# Ranking minibinder variants against an Arthrobacter PRC-barrel protein

The target is a PRC-barrel domain-containing protein from Arthrobacter.

Target sequence: MTQRQDIHELQDATAWDSKDHKLGLVGQVHRDKDTGRLAWITVSLGLLETREHFIPLAGARVEGTNVHVAYDHDTIKDSPHIDIEPEMGLSPDDEAKLSRYYGL

Starting minibinder: MNDLEIILLKLKIKLGIDNPVFKEAYDEIMAAAKKTDDIYEVAAVADEAMEKAGKKDSDVYTIFFDFQEAFMKEYNEIKAQQ

Predicted starting complex, target first:
């Protein structure tokens, strides 16, 4: 948990779902505003990689250049759409929406 | 034969298609590429077909990711030459 807070280690990682099926390359990495810990990553799904989805790092396992998240592909694909401005990070309302979806 | 059909044939040969559920999805994508050369229309068909396939056999999600990477590489190379 505490040893996985280096954003550079996640930015080039490949993401895998809870059944060890490949999701894709990690896009963005976001911190929890209250704790400062890395809390979310994004992956882009679909043939043209235009459908970006947020995935919690809660329960994730990092091994080398791979991050294994605690949710399956279908759960991630159905996650809420979030419009985010890169400079602003994840808003409290959007984070709450994502947390409710994932049962956090 | 349009560029999308050519790419799909190259990928079938290069990657092989042994998973029968993925093959069904591949055939749907190819059928779309025979009707249109619009990558956005073909991609919409591809995304729906792979969602159906992945729900039947979740191993298809990894196969599709590898297919998607190869497809976009070939597509970008062809467009860079034009």
């Amino acid at each position: 948990m505490t040893q996985r807070q280096d954003i550079h280690e996640l930015q080039d990682a490949t993401a895998w779902d809870s059944k060890d099926h490949k999701l894709g390359l990690v896009g963005q990495v976001h911190r929890d505003k209250d704790t400062g810990r890395l809390a979310w990553i994004t992956v882009s799904l679909g043939l043209l990689e235009t459908r970006e989805h947020f995935i919690p790092l809660a329960g994730a396992r990092v091994e080398g250049t791979n991050v294994h998240v605690a949710y399956d592909h279908d759960t991630i694909k159905d996650s809420p759409h979030i419009d985010i401005e890169p400079e602003m990070g994840l808003s409290p309302d959007d984070e709450a929406k994502l947390s409710r979806y994932y049962g956090l | 034969m349009n560029d999308l059909e050519i790419i799909l044939l190259k990928l079938k040969i290069k990657l092989g298609i042994d998973n029968p559920v993925f093959k069904e999805a591949y055939d749907e994508i190819m059928a779309a590429a025979k009707k249109t050369d619009d990558i956005y229309e073909v991609a919409a068909v591809a995304d729906e077909a792979m969602e159906k396939a992945g729900k039947k056999d979740s191993d298809v999600y990894t196969i599709f990711f590898d297919f998607q990477e190869a497809f976009m590489k070939e597509y970008n190379e062809i467009k860079a030459q034009q």

Every structure and outcome here comes from computed predictions and comparisons between them, not from measurement.

Round 1. Binder Ser58 to Thr adds a methyl group in helix 4, where the serine's backbone hydrogen-bonds to target His21. Predicted engagement falls relative to the starting design, which remains the baseline. The variant cannot be placed reliably on the target, so contacts offer no explanation.

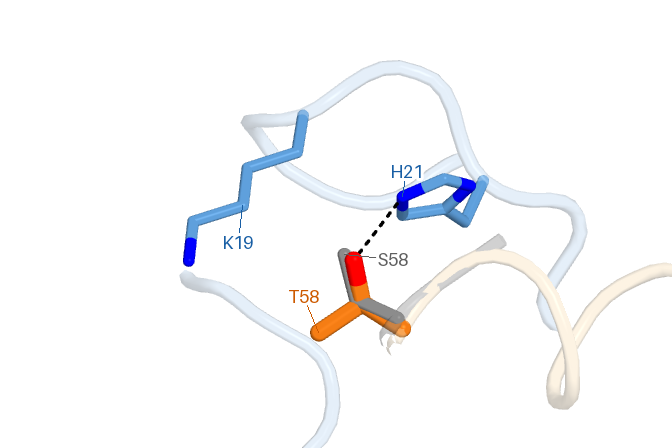
Ser58 to Thr near target Lys19 and His21, with the old side chain gray, the new one orange and target residues blue. The close-ups each come from a single predicted structure, whose polar contacts are dashed; a bond that most other predictions lack is treated as absent in the text.

Round 2. Ile39 to Met changes a helix 3 residue that rests against target Leu48. This binder is predicted to bind more weakly than the baseline. Its position on the target is uncertain, but flexible methionine may support the leucine less well than compact, branched isoleucine.

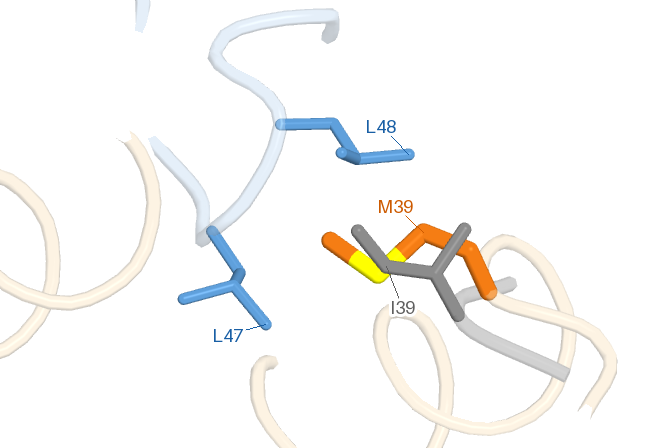
Ile39 to Met, with target Leu47 and Leu48.

Round 3. Asp47 to Asn removes a charge in helix 3, where the aspartate touches target Gly46 and hydrogen-bonds to the backbone of Leu47. The modelled complex seems far more tightly bound, and this variant becomes the baseline. Asparagine keeps both contacts and also nestles against Leu47. Elsewhere, binder Glu51 gains a hydrogen bond to target His73, while binder Ala46 leaves Leu47 and binder Asp59 loses its bond to target His21. A neutral amide probably costs less to bury against this greasy loop than a carboxylate.

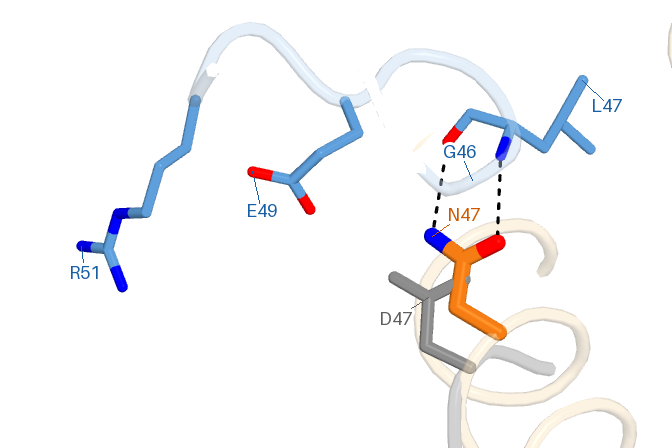
Asp47 to Asn, with target Gly46, Leu47, Glu49 and Arg51.

Round 4. Tyr61 to Ser removes a helix 4 ring that lies against target His73 and hydrogen-bonds to Asp74. The predicted verdict is a large loss, and no dependable binding arrangement emerges. Serine has a hydroxyl too, but probably lacks the reach and surface to serve both partners.

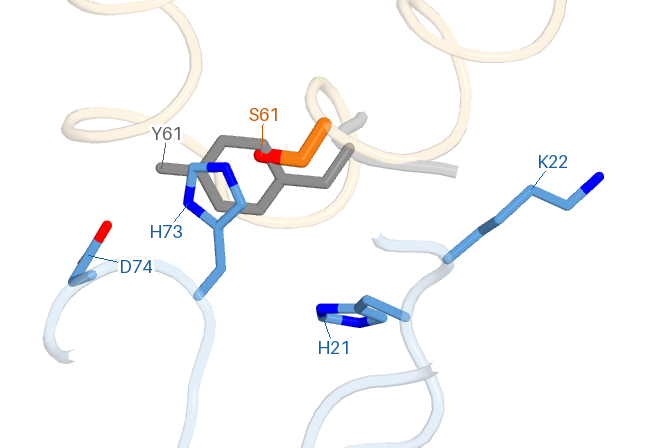
Tyr61 to Ser, with target His21, Lys22, His73 and Asp74.

Round 5. Asp66 to Arg reverses the charge of a helix 4 residue that forms a salt bridge with target Lys22. Computed engagement drops sharply from the baseline. Arginine finds no lasting partner, and binder Glu51 loses hold of target His73. The likely cause is that an attractive pair has become two positive charges.

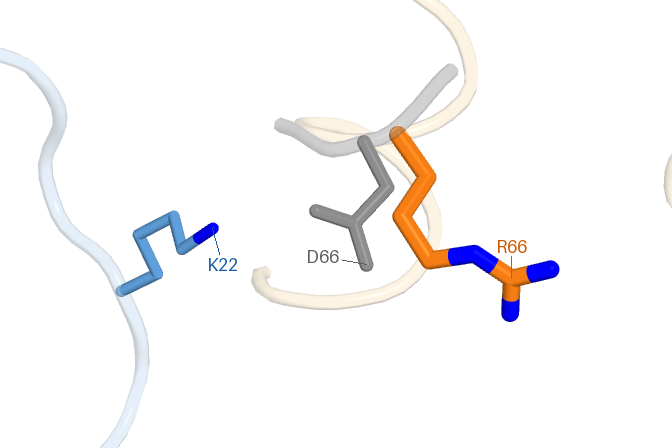
Asp66 to Arg, with target Lys22.

Round 6. Phe71 to Glu puts an acid in helix 4 in place of a ring that leans on target Leu47. This binder is expected to bind far more weakly. Its placement is unreliable, though a charged group is plausibly a poor substitute for hydrophobic cover on a leucine.

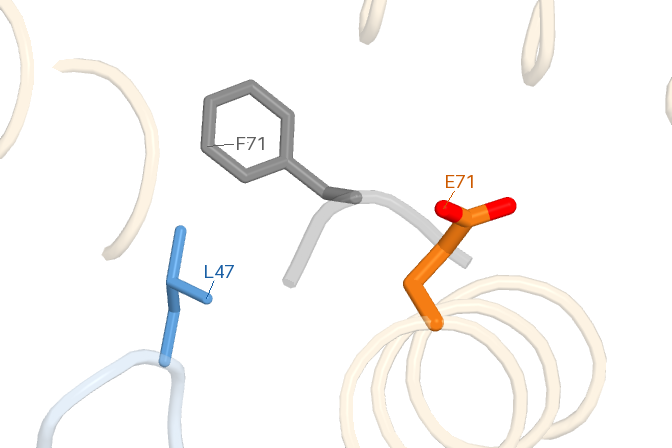
Phe71 to Glu near target Leu47, with the variant laid onto the earlier design's pose.

Round 7. Phe65 to Leu shrinks a helix 4 side chain that lies across target Lys22 and Gly24. With this mutation, the modelled complex seems more loosely bound. Leucine reaches Lys22 but not Gly24, and binder Thr62 no longer presses against Lys22. Being hydrophobic is apparently not enough here, as a broad ring may better cover the flat surface a glycine leaves.

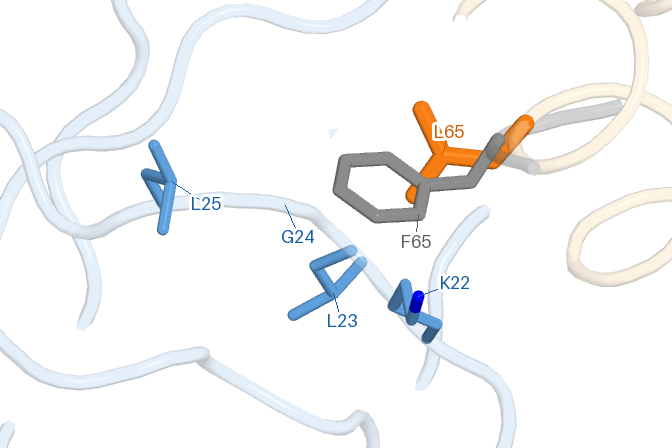
Phe65 to Leu, with target Lys22, Leu23, Gly24 and Leu25.

Round 8. Ala43 to Met lengthens a helix 3 residue that meets target Leu47 and Leu48. The computed verdict is a heavy loss. Methionine still touches both leucines, but binder Asn47 loses its packing against target Leu47, and binder Gln68 its contact with target Gly46. The extra bulk may hold the loop away from its other partners.

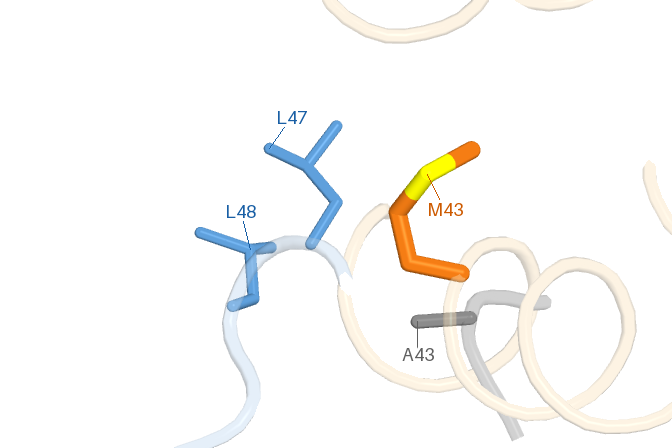
Ala43 to Met, with target Leu47 and Leu48.

Round 9. Ile39 to Trp brings a large aromatic to the helix 3 site that contacts target Leu48. Predicted engagement is greatly reduced. For all its size, tryptophan only grazes the leucine. Together with the methionine result, this suggests that shape matters more here than added hydrophobic surface.

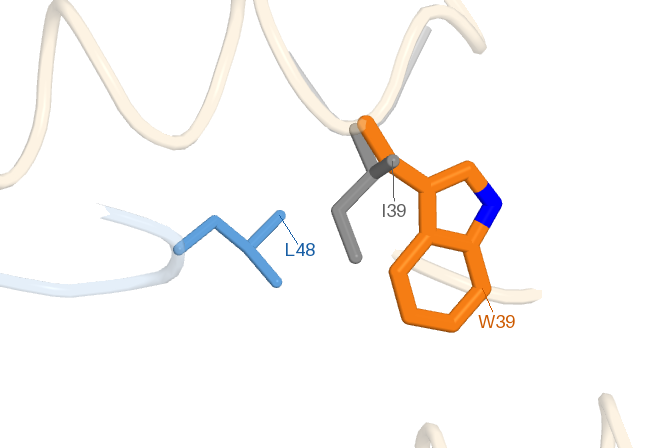
Ile39 to Trp, with target Leu48.

Round 10. Glu51 to Tyr replaces a helix 3 acid that hydrogen-bonds to target His73, touches His73 and Lys77, and sits near the similarly charged Asp74. This binder is predicted to bind more weakly than the baseline. Tyrosine keeps only the Lys77 contact. Losing His73 and the negative charge near Lys77 probably outweighs any relief from repulsion.

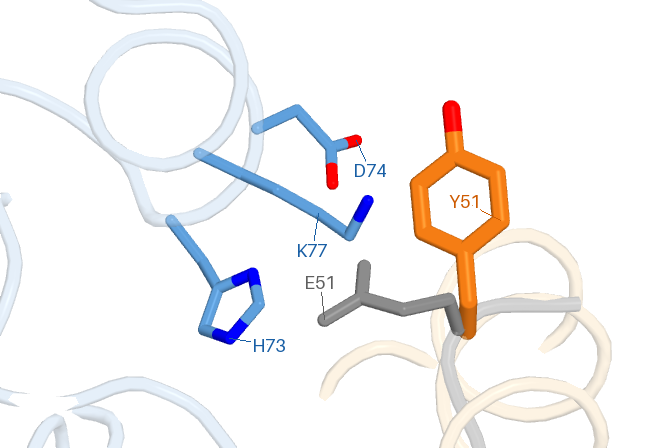
Glu51 to Tyr, with target His73, Asp74 and Lys77.

Round 11. Thr62 to Trp enlarges a helix 4 residue that fits against target Lys22 and hydrogen-bonds to its backbone. The predicted complex seems much looser, with no trustworthy binding geometry. Tryptophan lacks threonine's hydroxyl and is probably too bulky to sit so near the target's main chain.

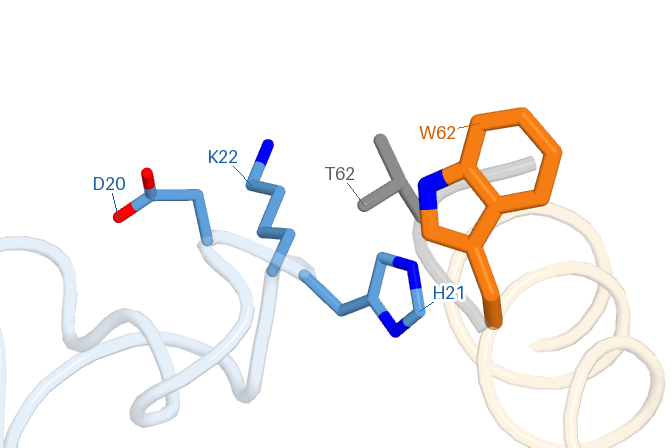
Thr62 to Trp, with target Asp20, His21 and Lys22.

Round 12. Ser58 to Tyr alters a residue that, in the current baseline, hydrogen-bonds to target His21 through both backbone and side chain. The verdict is a large predicted loss. Tyrosine retains the backbone bond and lays its ring against His21, but the side-chain bond disappears. With threonine also unfavorable, the site seems to suit a small, unbranched hydroxyl side chain.

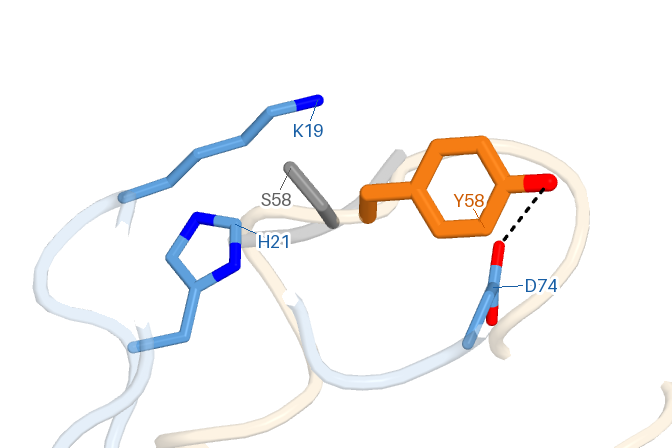
Ser58 to Tyr, with target Lys19, His21 and Asp74.

Round 13. Asp59 to Ser trims and neutralizes a helix 4 residue that rests on target His21. Predicted engagement improves, and the mutation joins Asn47 in the baseline. Serine only brushes His21, and binder Gln68 loses its contact with target Gly46, so the contacts do not explain the gain. One possibility is that an acid is unwelcome on the approach to a target loop that carries Asp20.

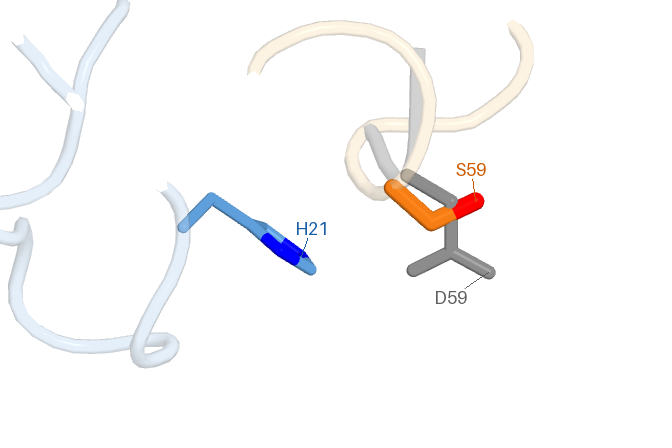
Asp59 to Ser, with target His21.

Round 14. Lys55 to His changes a helix 3 residue in only glancing contact with target Asp74. This binder is expected to bind much more weakly than the baseline. Histidine makes no consistent target contact, and binder Glu51 trades target His73 for a salt bridge with Lys77. Lysine's positive charge may help offset the nearby acids, even with little direct contact.

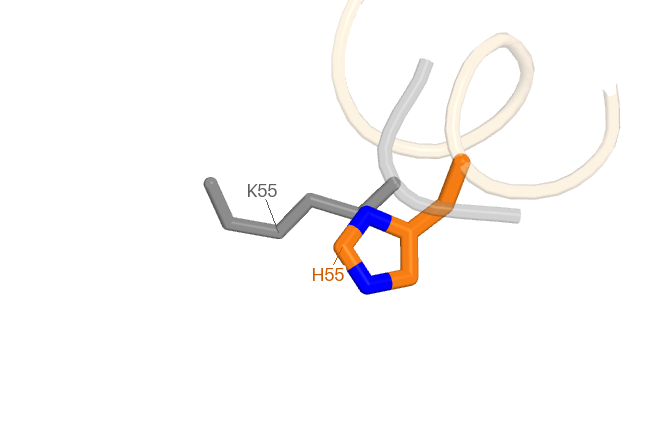
Lys55 to His, with the old binder laid onto the new pose and no target residue close enough to draw.

Round 15. Thr62 to Gln puts a longer polar side chain where threonine both touches target Lys22 and bonds to its backbone. The modelled complex seems far more loosely bound. The hydrogen bond survives, but the snug contact goes, as does a bond from binder Ser58 to target His21. As with tryptophan, the likely problem is size.

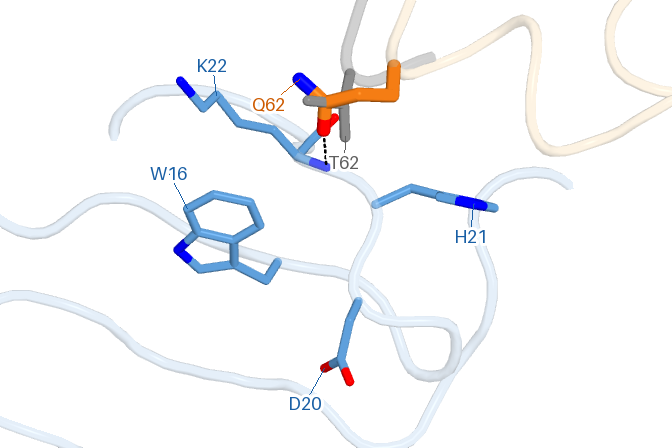
Thr62 to Gln, with target Trp16, Asp20, His21 and Lys22.

Round 16. Glu51 to Arg reverses the charge that contacts target His73 and Lys77, close to Asp74. The computed verdict is a large loss. Arginine settles on no target residue, not even Asp74, although binder Met50 now touches His73. It may be repelled by Lys77, and like tyrosine it gives up the hydrogen bond to His73.

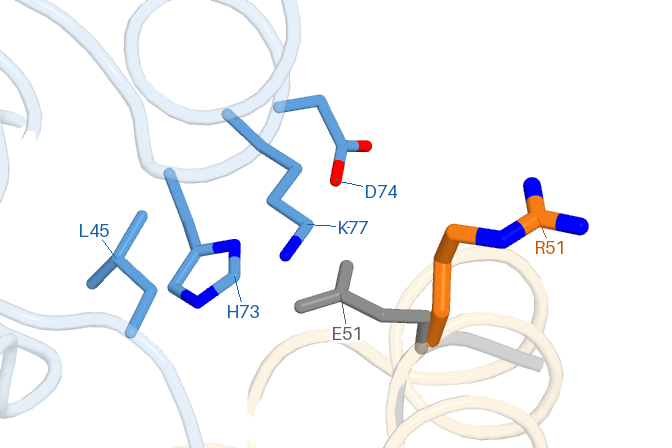
Glu51 to Arg, with target Leu45, His73, Asp74 and Lys77.

Round 17. Ala46 to His adds a ring at a helix 3 position with no persistent target contact in the baseline. Predicted engagement improves, and the mutation is carried forward. Histidine reaches target Leu47, as does binder Phe71, while binder Gln68 regains target Gly46 but loses a hydrogen bond to the Leu47 backbone. The ring probably fills open space and encloses the leucine more fully.

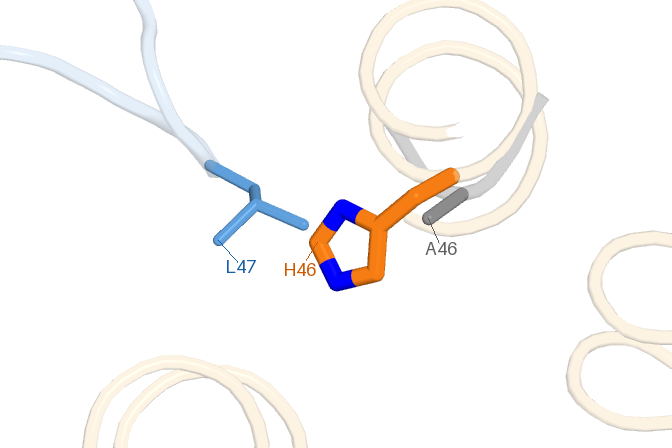
Ala46 to His, with target Leu47.

Round 18. Tyr61 to Gln swaps in a flexible amide for the ring that touches target His73 and hydrogen-bonds to Asp74. This binder is predicted to bind far more weakly than the baseline. Glutamine contacts target His21 and His73 and hydrogen-bonds to the latter, but the Asp74 bond is gone and binder Glu51 parts from His73. Neither serine nor glutamine seems able to match tyrosine's combination of a rigid ring and a far-reaching hydroxyl.

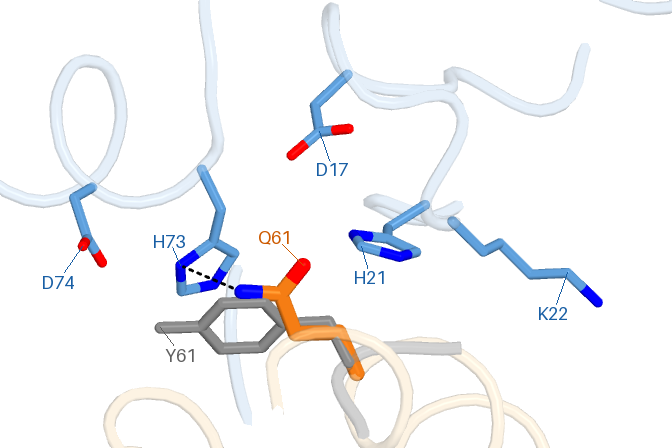
Tyr61 to Gln, with target Asp17, His21, Lys22, His73 and Asp74.

The best design of the series combines Asp47 to Asn, Asp59 to Ser and Ala46 to His. It ranks far above the start in predicted binding, and its interface is modelled with confidence.

Final sequence: MNDLEIILLKLKIKLGIDNPVFKEAYDEIMAAAKKTDDIYEVAAVHNEAMEKAGKKDSSVYTIFFDFQEAFMKEYNEIKAQQ

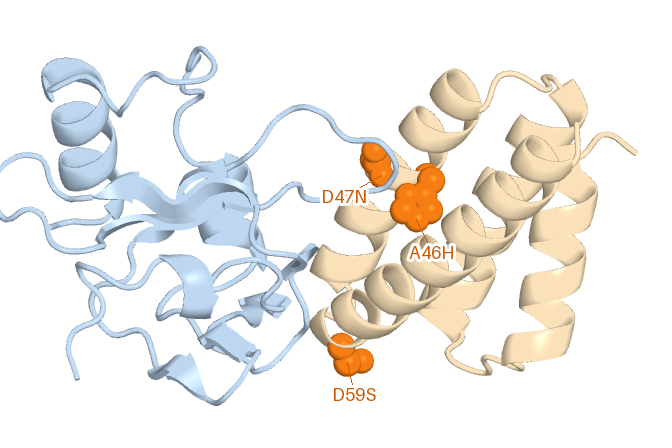
The whole final complex, with the target pale blue, the binder pale orange and the side chains that differ from the start as orange spheres.

The predictions favor a close-fitting, uncharged cradle for the target's Gly46, Leu47 and Leu48. On the binder, that means branched Ile39, small Ala43, a histidine ring at 46 and hydrophobic Phe71, with neutral Asn47 bonding to the loop's backbone. Binder Tyr40, Gln68 and Met72 also line the cradle, though no mutation tests them.

Along the target stretch from His21 to Leu25, the models prefer small hydroxyl side chains at binder positions 58, 59 and 62, a broad aromatic at 65, and an acid at 66 to pair with target Lys22. At the target helix bearing His73, Asp74 and Lys77, they favor binder Tyr61 and Glu51 for their hydrogen bonds and packing, with Lys55 kept nearby.

The changes to avoid, by these predictions, are extra bulk at binder positions 39, 43, 58 and 62, acids at 47, 59 and 71, charge reversals at 51 and 66, and loss of the rings at 61 and 65. Enlarging a side chain helps in this series only at position 46, where the old residue falls short of the target.